Researcher: The target is a dehydrogenase, with this sequence: MKKNGEGSIVNVGSMWAQQAVDATPSSAYSMSKAGLHALTQNLAVELGEHGVRVNAVSPAVVETPIYSEFMDPEDIHENLQAFNDMHPIGRVGESGEVAAVIDFLLSEESSWVTGAIWDVDGGVIAGSM

The starting minibinder is: SLDEEFAELVKKLLEAVENNEDLEEVVKEQDGNFTLESVDEDEDGTVITVIRDDGFQQVIVFR

Predicted complex (target, then binder):
Amino acid sequence: MKKNGEGSIVNVGSMWAQQAVDATPSSAYSMSKAGLHALTQNLAVELGEHGVRVNAVSPAVVETPIYSEFMDPEDIHENLQAFNDMHPIGRVGESGEVAAVIDFLLSEESSWVTGAIWDVDGGVIAGSM
Amino acid sequence: SLDEEFAELVKKLLEAVENNEDLEEVVKEQDGNFTLESVDEDEDGTVITVIRDDGFQQVIVFR
């Protein structure tokens, strides 16, 4: 496979793994988002001259298998349903929905996109601003 | 800072891919702040997933 020094980085906010169980979403989400923004913006500027794009996805509540390390799978689904209403779209997300956006940002189809922080969150941040 | 360490790691990984070097060794040299989660090659390039100790997940694609 031919390498030509181009690349794409997607930073994924860590709080989607903890968001449903740990902190009030607004304060934990705000602190995590600020760090993600700074990392993404700084890297995008620094690595742009090397043909490397840097973007981020900031998920809200997403149902993923990682929660099974903390609780019974049936409890995961039930507990996450409590967060459906905080999402304007009316439900928590599925891991495949976030993955699809990550794949797009990694692909050549997004070749003009760098430094972007994308809220892949069912509308949570838009509704809280 | 972890952000500066990650930026340096990305540059080292770019070199390692070009030189067919051991990517896991490159990640391990970063003071243990990063873990190599996976490396996948396909027709679009090399996809590297790195986990940071603070829980950020980063996916890197070189073409």
């Amino acid at each position: 496979m031919k390498k030509n020094g181009e690349g794409s980085i997607v930073n994924v906010g860590s709080m989607w793994a903890q968001q449903a169980v740990d902190a009030t979403p607004s304060s934990a989400y705000s602190m995590s988002k600020a760090g993600l923004h700074a990392l993404t913006q700084n890297l995008a500027v620094e690595l742009g001259e090397h043909g490397v794009r840097v973007n981020a996805v900031s998920p809200a509540v997403v149902e993923t298998p990682i929660y099974s390390e903390f609780m019974d799978p049936e409890d995961i689904h039930e507990n996450l349903q409590a967060f459906n209403d905080m999402h304007p779209i009316g439900r928590v997300g599925e891991s495949g929905e976030v993955a699809a956006v990550i794949d797009f940002l990694l692909s050549e189809e997004s070749s003009w996109v760098t430094g972007a922080i994308w809220d892949v969150d069912g509308g949570v941040i838009a509704g809280s601003m | 800072s972890l952000d500066e360490e990650f930026a340096e790691l990305v540059k080292k990984l770019l070199e390692a891919v070009e030189n067919n070097e051991d990517l896991e060794e490159v990640v391990k040299e970063q003071d243990g702040n990063f873990t190599l989660e996976s490396v996948d090659e396909d027709e679009d390039g090399t996809v590297i997933t790195v986990i940071r100790d603070d829980g950020f997940q980063q996916v890197i694609v070189f073409r």

Modeller: Every structure and binding outcome discussed here is computed rather than measured.

Researcher: Is binding enhanced by changing the binder's Lys11 to Leu?

Modeller: No, predicted binding is essentially unaltered. Lys11, in the first helix, lies against target Glu46 and Leu47 and forms a salt bridge with that glutamate. Leucine keeps both neighbours without the bridge, so the charge pair seems dispensable. The parent sequence keeps lysine.

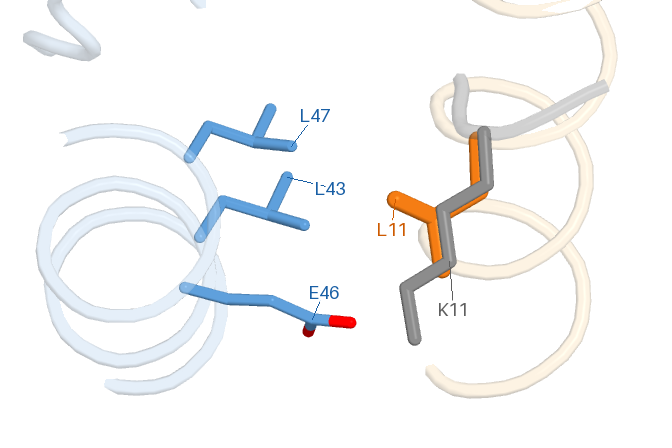
Lys11 to Leu, with the old side chain in gray overlaid on the new pose, the new one in orange, and target Leu43, Glu46 and Leu47 in blue. The close-ups each come from a single predicted structure, whose polar contacts are dashed; the discussion ignores those that don't recur across predictions.

Researcher: The Glu43 to Lys mutant and the parent sequence bind about equally. True or false?

Modeller: True, as predicted, so Glu43 stays. This binder loop position makes no consistent contact with the target with either charge.

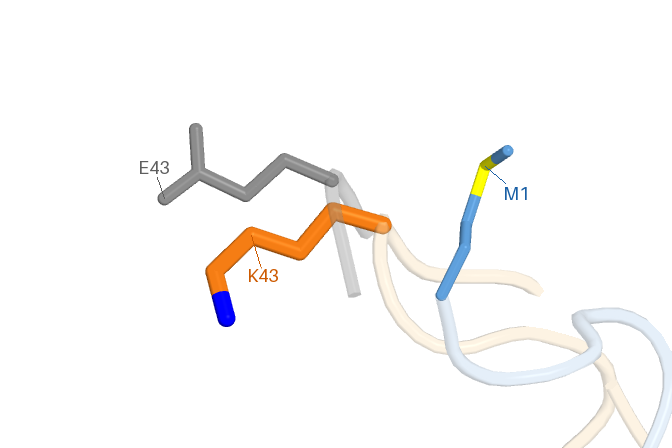
Glu43 to Lys, shown with target Met1.

Researcher: What would you expect from Glu41 to Arg?

Modeller: Expect roughly unchanged binding. The position is in the binder's first strand, where neither side chain reliably reaches the target. The substitution is not kept.

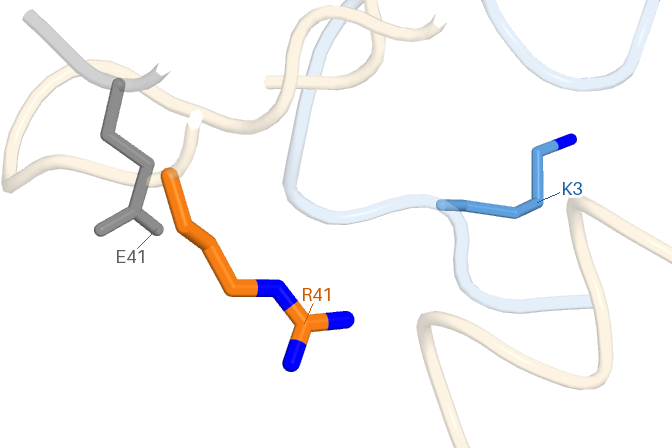
Glu41 to Arg, shown with target Lys3.

Researcher: Does Ala7 to Leu, together with Glu41 to Tyr, improve binding?

Modeller: No, the pair is predicted to be roughly neutral, and neither is carried forward. In the binder's first helix, Ala7 only grazes target Leu43 and Glu46, while leucine rests against both. Binder Tyr41 stays clear of the interface. The fuller helix contact brings no evident benefit.

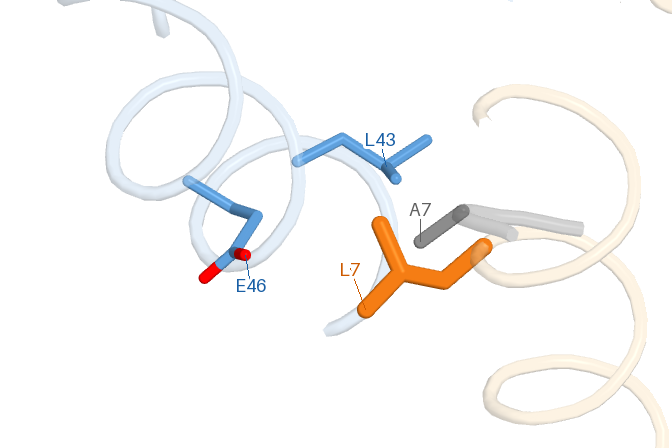
Ala7 to Leu, with target Leu43 and Glu46.

Researcher: Is binding enhanced by combining Glu18 to Ser with Asp44 to Ser?

Modeller: No, computed binding is about the same, and the parent sequence stands. The binder loses a negative charge from its first helix and another from a loop, but neither position holds a lasting target contact before or after.

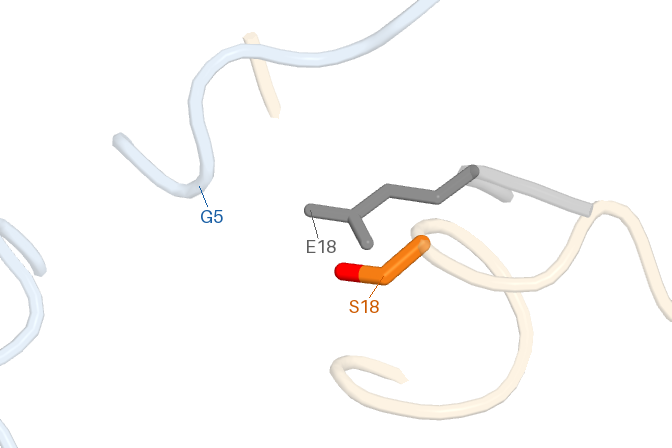
Glu18 to Ser, shown with target Gly5.

Researcher: Suppose I claim that Phe62 to Tyr leaves binding about equal. True or false?

Modeller: False; this mutant is predicted to bind far better and becomes the parent sequence. In the binder's third strand, Phe62 only brushes target Glu6 and Gly7, whereas tyrosine settles against target Gly5 and Glu6. Its hydroxyl may suit this polar stretch better than a bare ring does.

The gain may also come from adjustments elsewhere. Binder Asp54 adds a backbone hydrogen bond to target Ser14, and binder Phe56 meets target Asn11 and Val12. Meanwhile, binder Phe6 and Val10 ease away from target Leu43 and Ile9, respectively.

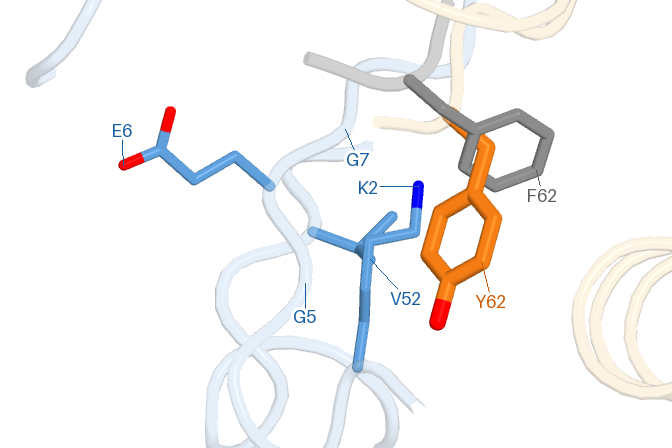
Phe62 to Tyr, with target Gly5, Glu6, Gly7 and Val52.

Researcher: What should I expect from Leu14 to Gln?

Modeller: Expect much weaker binding, so leucine stays. From the first helix it lightly contacts target Leu47, while glutamine skims target His50 and Val52. Binder Phe6 and Val10 regain their earlier contacts, but binder Phe56 trades target Asn11, Val12 and Leu39 for Ser32. A polar group here may disturb how the helix sits, though such light direct contact hardly explains so large a loss.

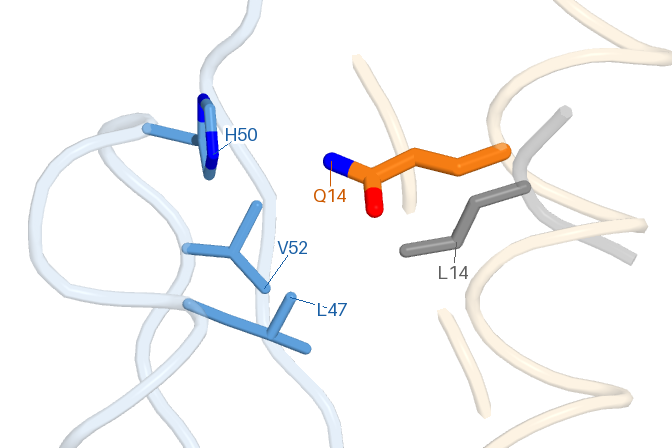
Leu14 to Gln, with target Leu47, His50 and Val52.

Researcher: Does Val10 to Glu improve binding?

Modeller: No, it makes predicted binding far worse and is dropped. Val10, in the binder's first helix, sits loosely among target Ile9, Leu43 and Leu47. Glutamate presses against target Leu39 and Leu43, and the binder shifts, forming some new contacts but losing its hydrogen bond to target Ser14. The likely cost is placing a charge among hydrophobic side chains, which cannot replace the water it sheds.

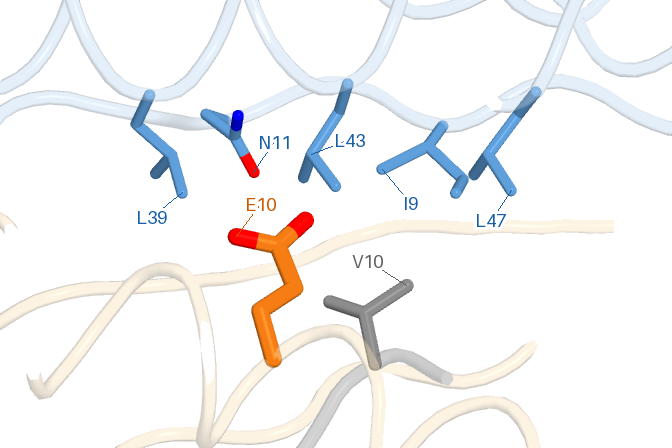
Val10 to Glu, with target Ile9, Leu39, Leu43 and Leu47.

Researcher: Is binding enhanced in the Arg63 to Asp mutant?

Modeller: No, it is greatly diminished in the prediction, so arginine remains. At the end of the binder's third strand, Arg63 forms a salt bridge with target Glu108. Aspartate keeps the backbone hydrogen bond to target Glu6 and contacts target Lys3, but the bridge is gone, and binder Phe56 loses target Asn11 and Val12. A negative charge probably fits poorly near those glutamates.

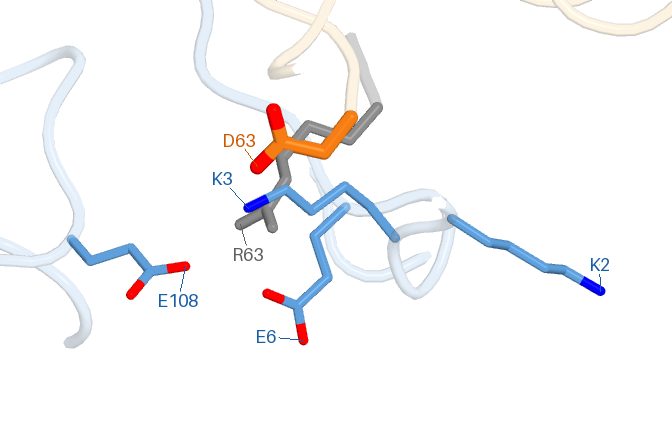
Arg63 to Asp, with target Lys3, Glu6 and Glu108.

Researcher: True or false: the Ile60 to Val mutant binds about as well as the parent sequence?

Modeller: False; it is predicted to bind worse and is set aside. Ile60, in the binder's third strand, leans on target Ile9. Valine, one carbon smaller, only just reaches target Ser8 and Ile9, and binder Phe56 loses target Asn11, Val12 and Leu39. The longer side chain appears to help seat the strand.

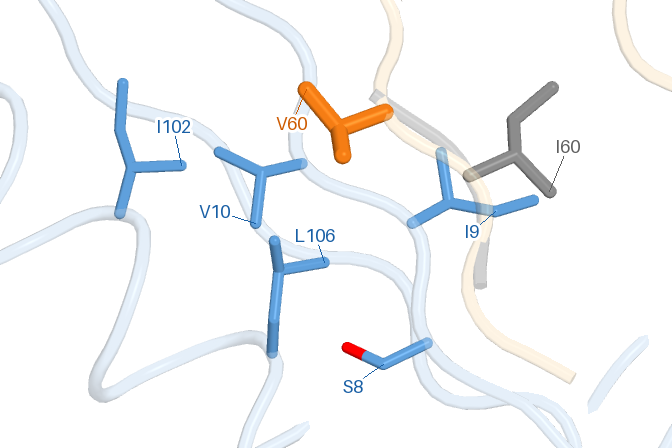
Ile60 to Val, with target Ser8, Ile9 and Val10.

Researcher: What would you expect if Val61 were changed to Arg?

Modeller: Expect stronger binding, probably, and Arg61 joins the parent sequence. This third-strand position keeps its backbone hydrogen bond to target Ser8 but gives up contact with target Leu106. Elsewhere, binder Leu14 meets target Met1, binder Glu18 hydrogen-bonds to the backbone of target Lys2, and binder Val59 reaches target Ile102, while binder Phe56 loses target Val12. Arginine gains no partner of its own, so the benefit may be indirect.

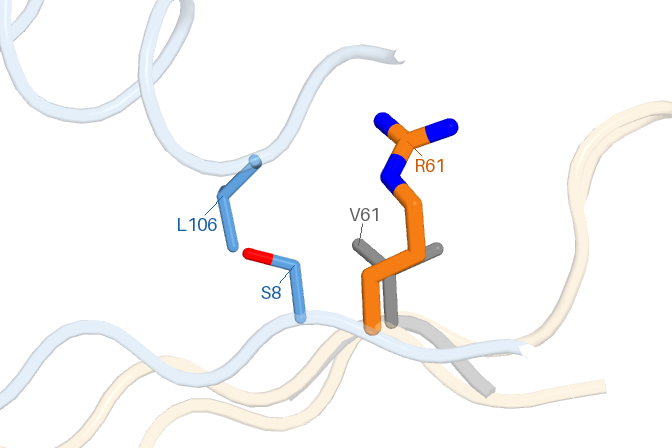
Val61 to Arg, with target Ser8 and Leu106.

Researcher: Does Gln57 to Thr improve binding?

Modeller: No, it is modelled as roughly neutral, and glutamine stays. In the third strand, both residues lie against target Val12 and pair with its backbone. That hydrogen bond needs no side-chain atoms, which may explain the tolerance.

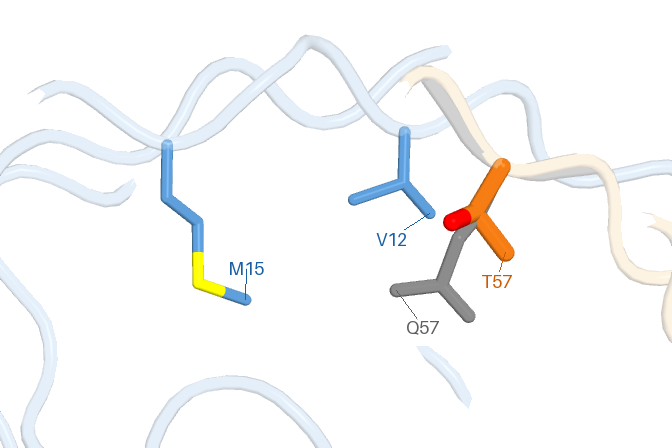
Gln57 to Thr, with target Val12 and Met15.

Researcher: Is binding enhanced by Phe6 to Met together with Phe56 to Val?

Modeller: Yes, predicted binding is enhanced, and both enter the parent sequence. In the binder's first helix, Met6 contacts target Leu39 just as phenylalanine does. In its third strand, Phe56 lies against target Asn11, Gly13, Leu36 and Leu39, whereas valine only brushes target Val12, Ser14 and Leu36. These lighter contacts do not explain the gain, and neither substitution can be credited alone.

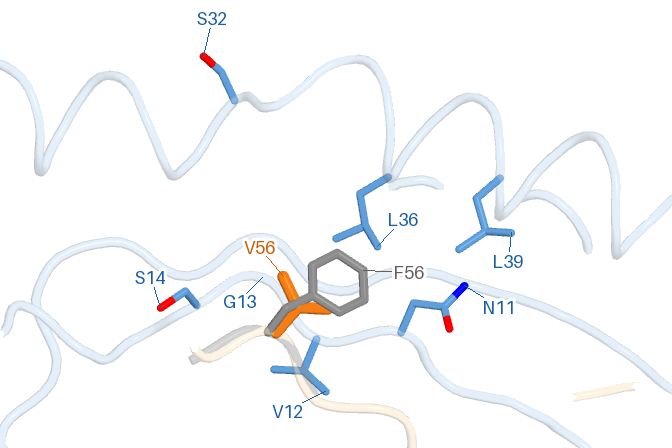
Phe56 to Val, with target Asn11, Val12, Gly13, Ser14, Leu36 and Leu39.

Researcher: The Leu14 to Glu mutant and the parent sequence bind about equally. True or false?

Modeller: False; its computed binding is far worse, so leucine is retained. Light contacts with target Leu47 and Val52 give way to a faint one with target Gly5. Binder Tyr62 loses target Glu6 and Val52, and binder Arg63 loses a salt bridge to target Glu6, although contacts form with target Leu106 and Glu108. Since glutamine also fares badly, this helix position probably needs a hydrophobic side chain.

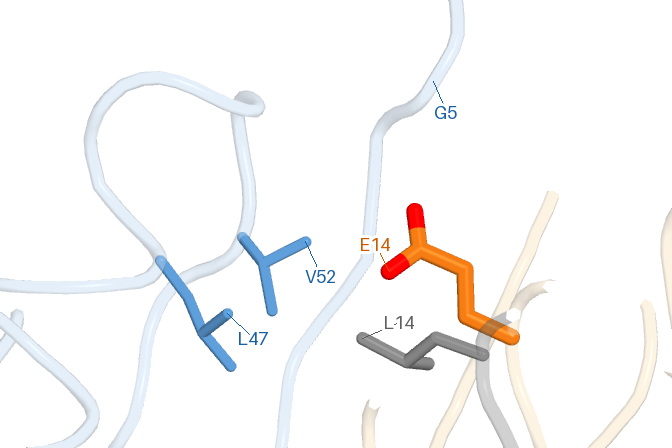
Leu14 to Glu, with target Gly5, Leu47 and Val52.

Researcher: What would you expect from Gly55 to Thr?

Modeller: Expect weaker binding, most likely, so glycine stays. In the binder's third strand it lies lightly along target Val12, Ser14, Met15 and Trp16. Threonine grazes only target Gly13 and Ser14. Binder Asp54 loses its hydrogen bond to target Ser14, and binder Gln57 its packing against target Val12. A branched side chain may prevent the close approach that glycine allows.

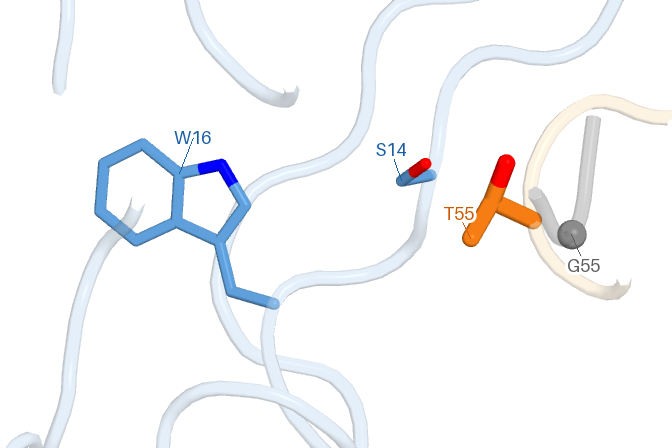
Gly55 to Thr, with target Ser14 and Trp16.

Researcher: Does Asp54 to Glu improve binding?

Modeller: No, it makes predicted binding worse and is not kept. This loop residue retains both its charge and its backbone hydrogen bond to target Ser14. Binder Asp3 gains contact with target Leu39, while binder Gln58 slips off target Ile9. The shorter side chain may suit the loop better, but the local contacts give no clear reason.

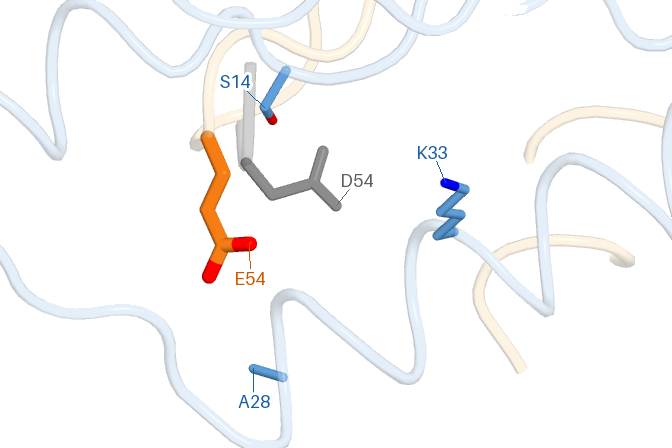
Asp54 to Glu, with target Ser14, Ala28 and Lys33.

Researcher: Is binding enhanced by Gln58 to Arg?

Modeller: No, modelled binding is sharply diminished, so glutamine remains. From the third strand it rests on target Ile9 and hydrogen-bonds to target Asn11. Arginine keeps that bond but lies against target Asn11 and Leu39 instead. The binder moves, bringing its Arg61 onto target Leu106 and breaking the bond from its Asp54 to target Ser14. A longer, charged side chain seems hard to accommodate here.

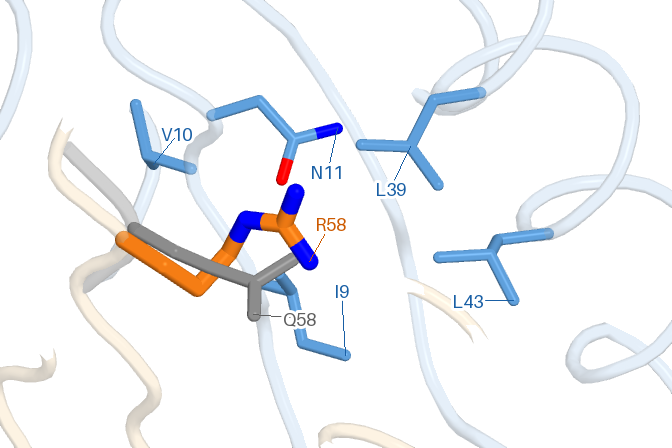
Gln58 to Arg, with target Ile9, Asn11 and Leu39.

Researcher: Which design is best overall?

Modeller: The one carrying Phe6 to Met, Phe56 to Val, Val61 to Arg and Phe62 to Tyr. It is predicted to bind far better than the starting design, with a confidently modelled interface.

Its sequence is: SLDEEMAELVKKLLEAVENNEDLEEVVKEQDGNFTLESVDEDEDGTVITVIRDDGVQQVIRYR

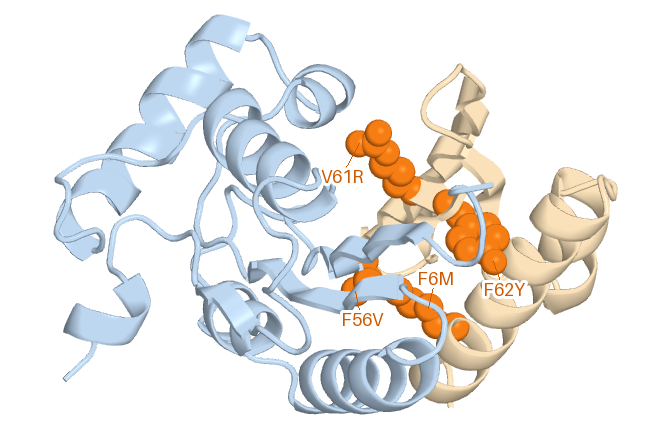
The final complex, with the target in pale blue, the binder in pale orange and the side chains that differ from the start as orange spheres.

Researcher: What does this target want from a binder?

Modeller: The predictions favor a strand that pairs with the target's backbone, joining binder positions 57, 59, 61 and 63 to target Val12, Val10, Ser8 and Glu6. Along that binder strand, they favor tyrosine at 62, arginine at 63 near the target's glutamates, and glutamine at 58 for target Asn11. Binder Ile60 and Val59 supply hydrophobic contact with target Ile9 and Leu106. Arginine is preferred to valine at 61, while 57 accepts glutamine or threonine. Near target Ser14, the binder does better with the compact Asp54 and Gly55, and its Met6 and Val56 are favored as a pair.

The binder's first helix covers target Leu39, Leu43 and Glu46, and the predictions favor keeping its positions 10 and 14 hydrophobic, even though their contacts look light. In the binder, they argue against glutamate at 10, polar residues at 14, aspartate at 63, a shorter side chain at 60, and larger ones at 54, 55 or 58. The charge changes tried away from the interface make little predicted difference.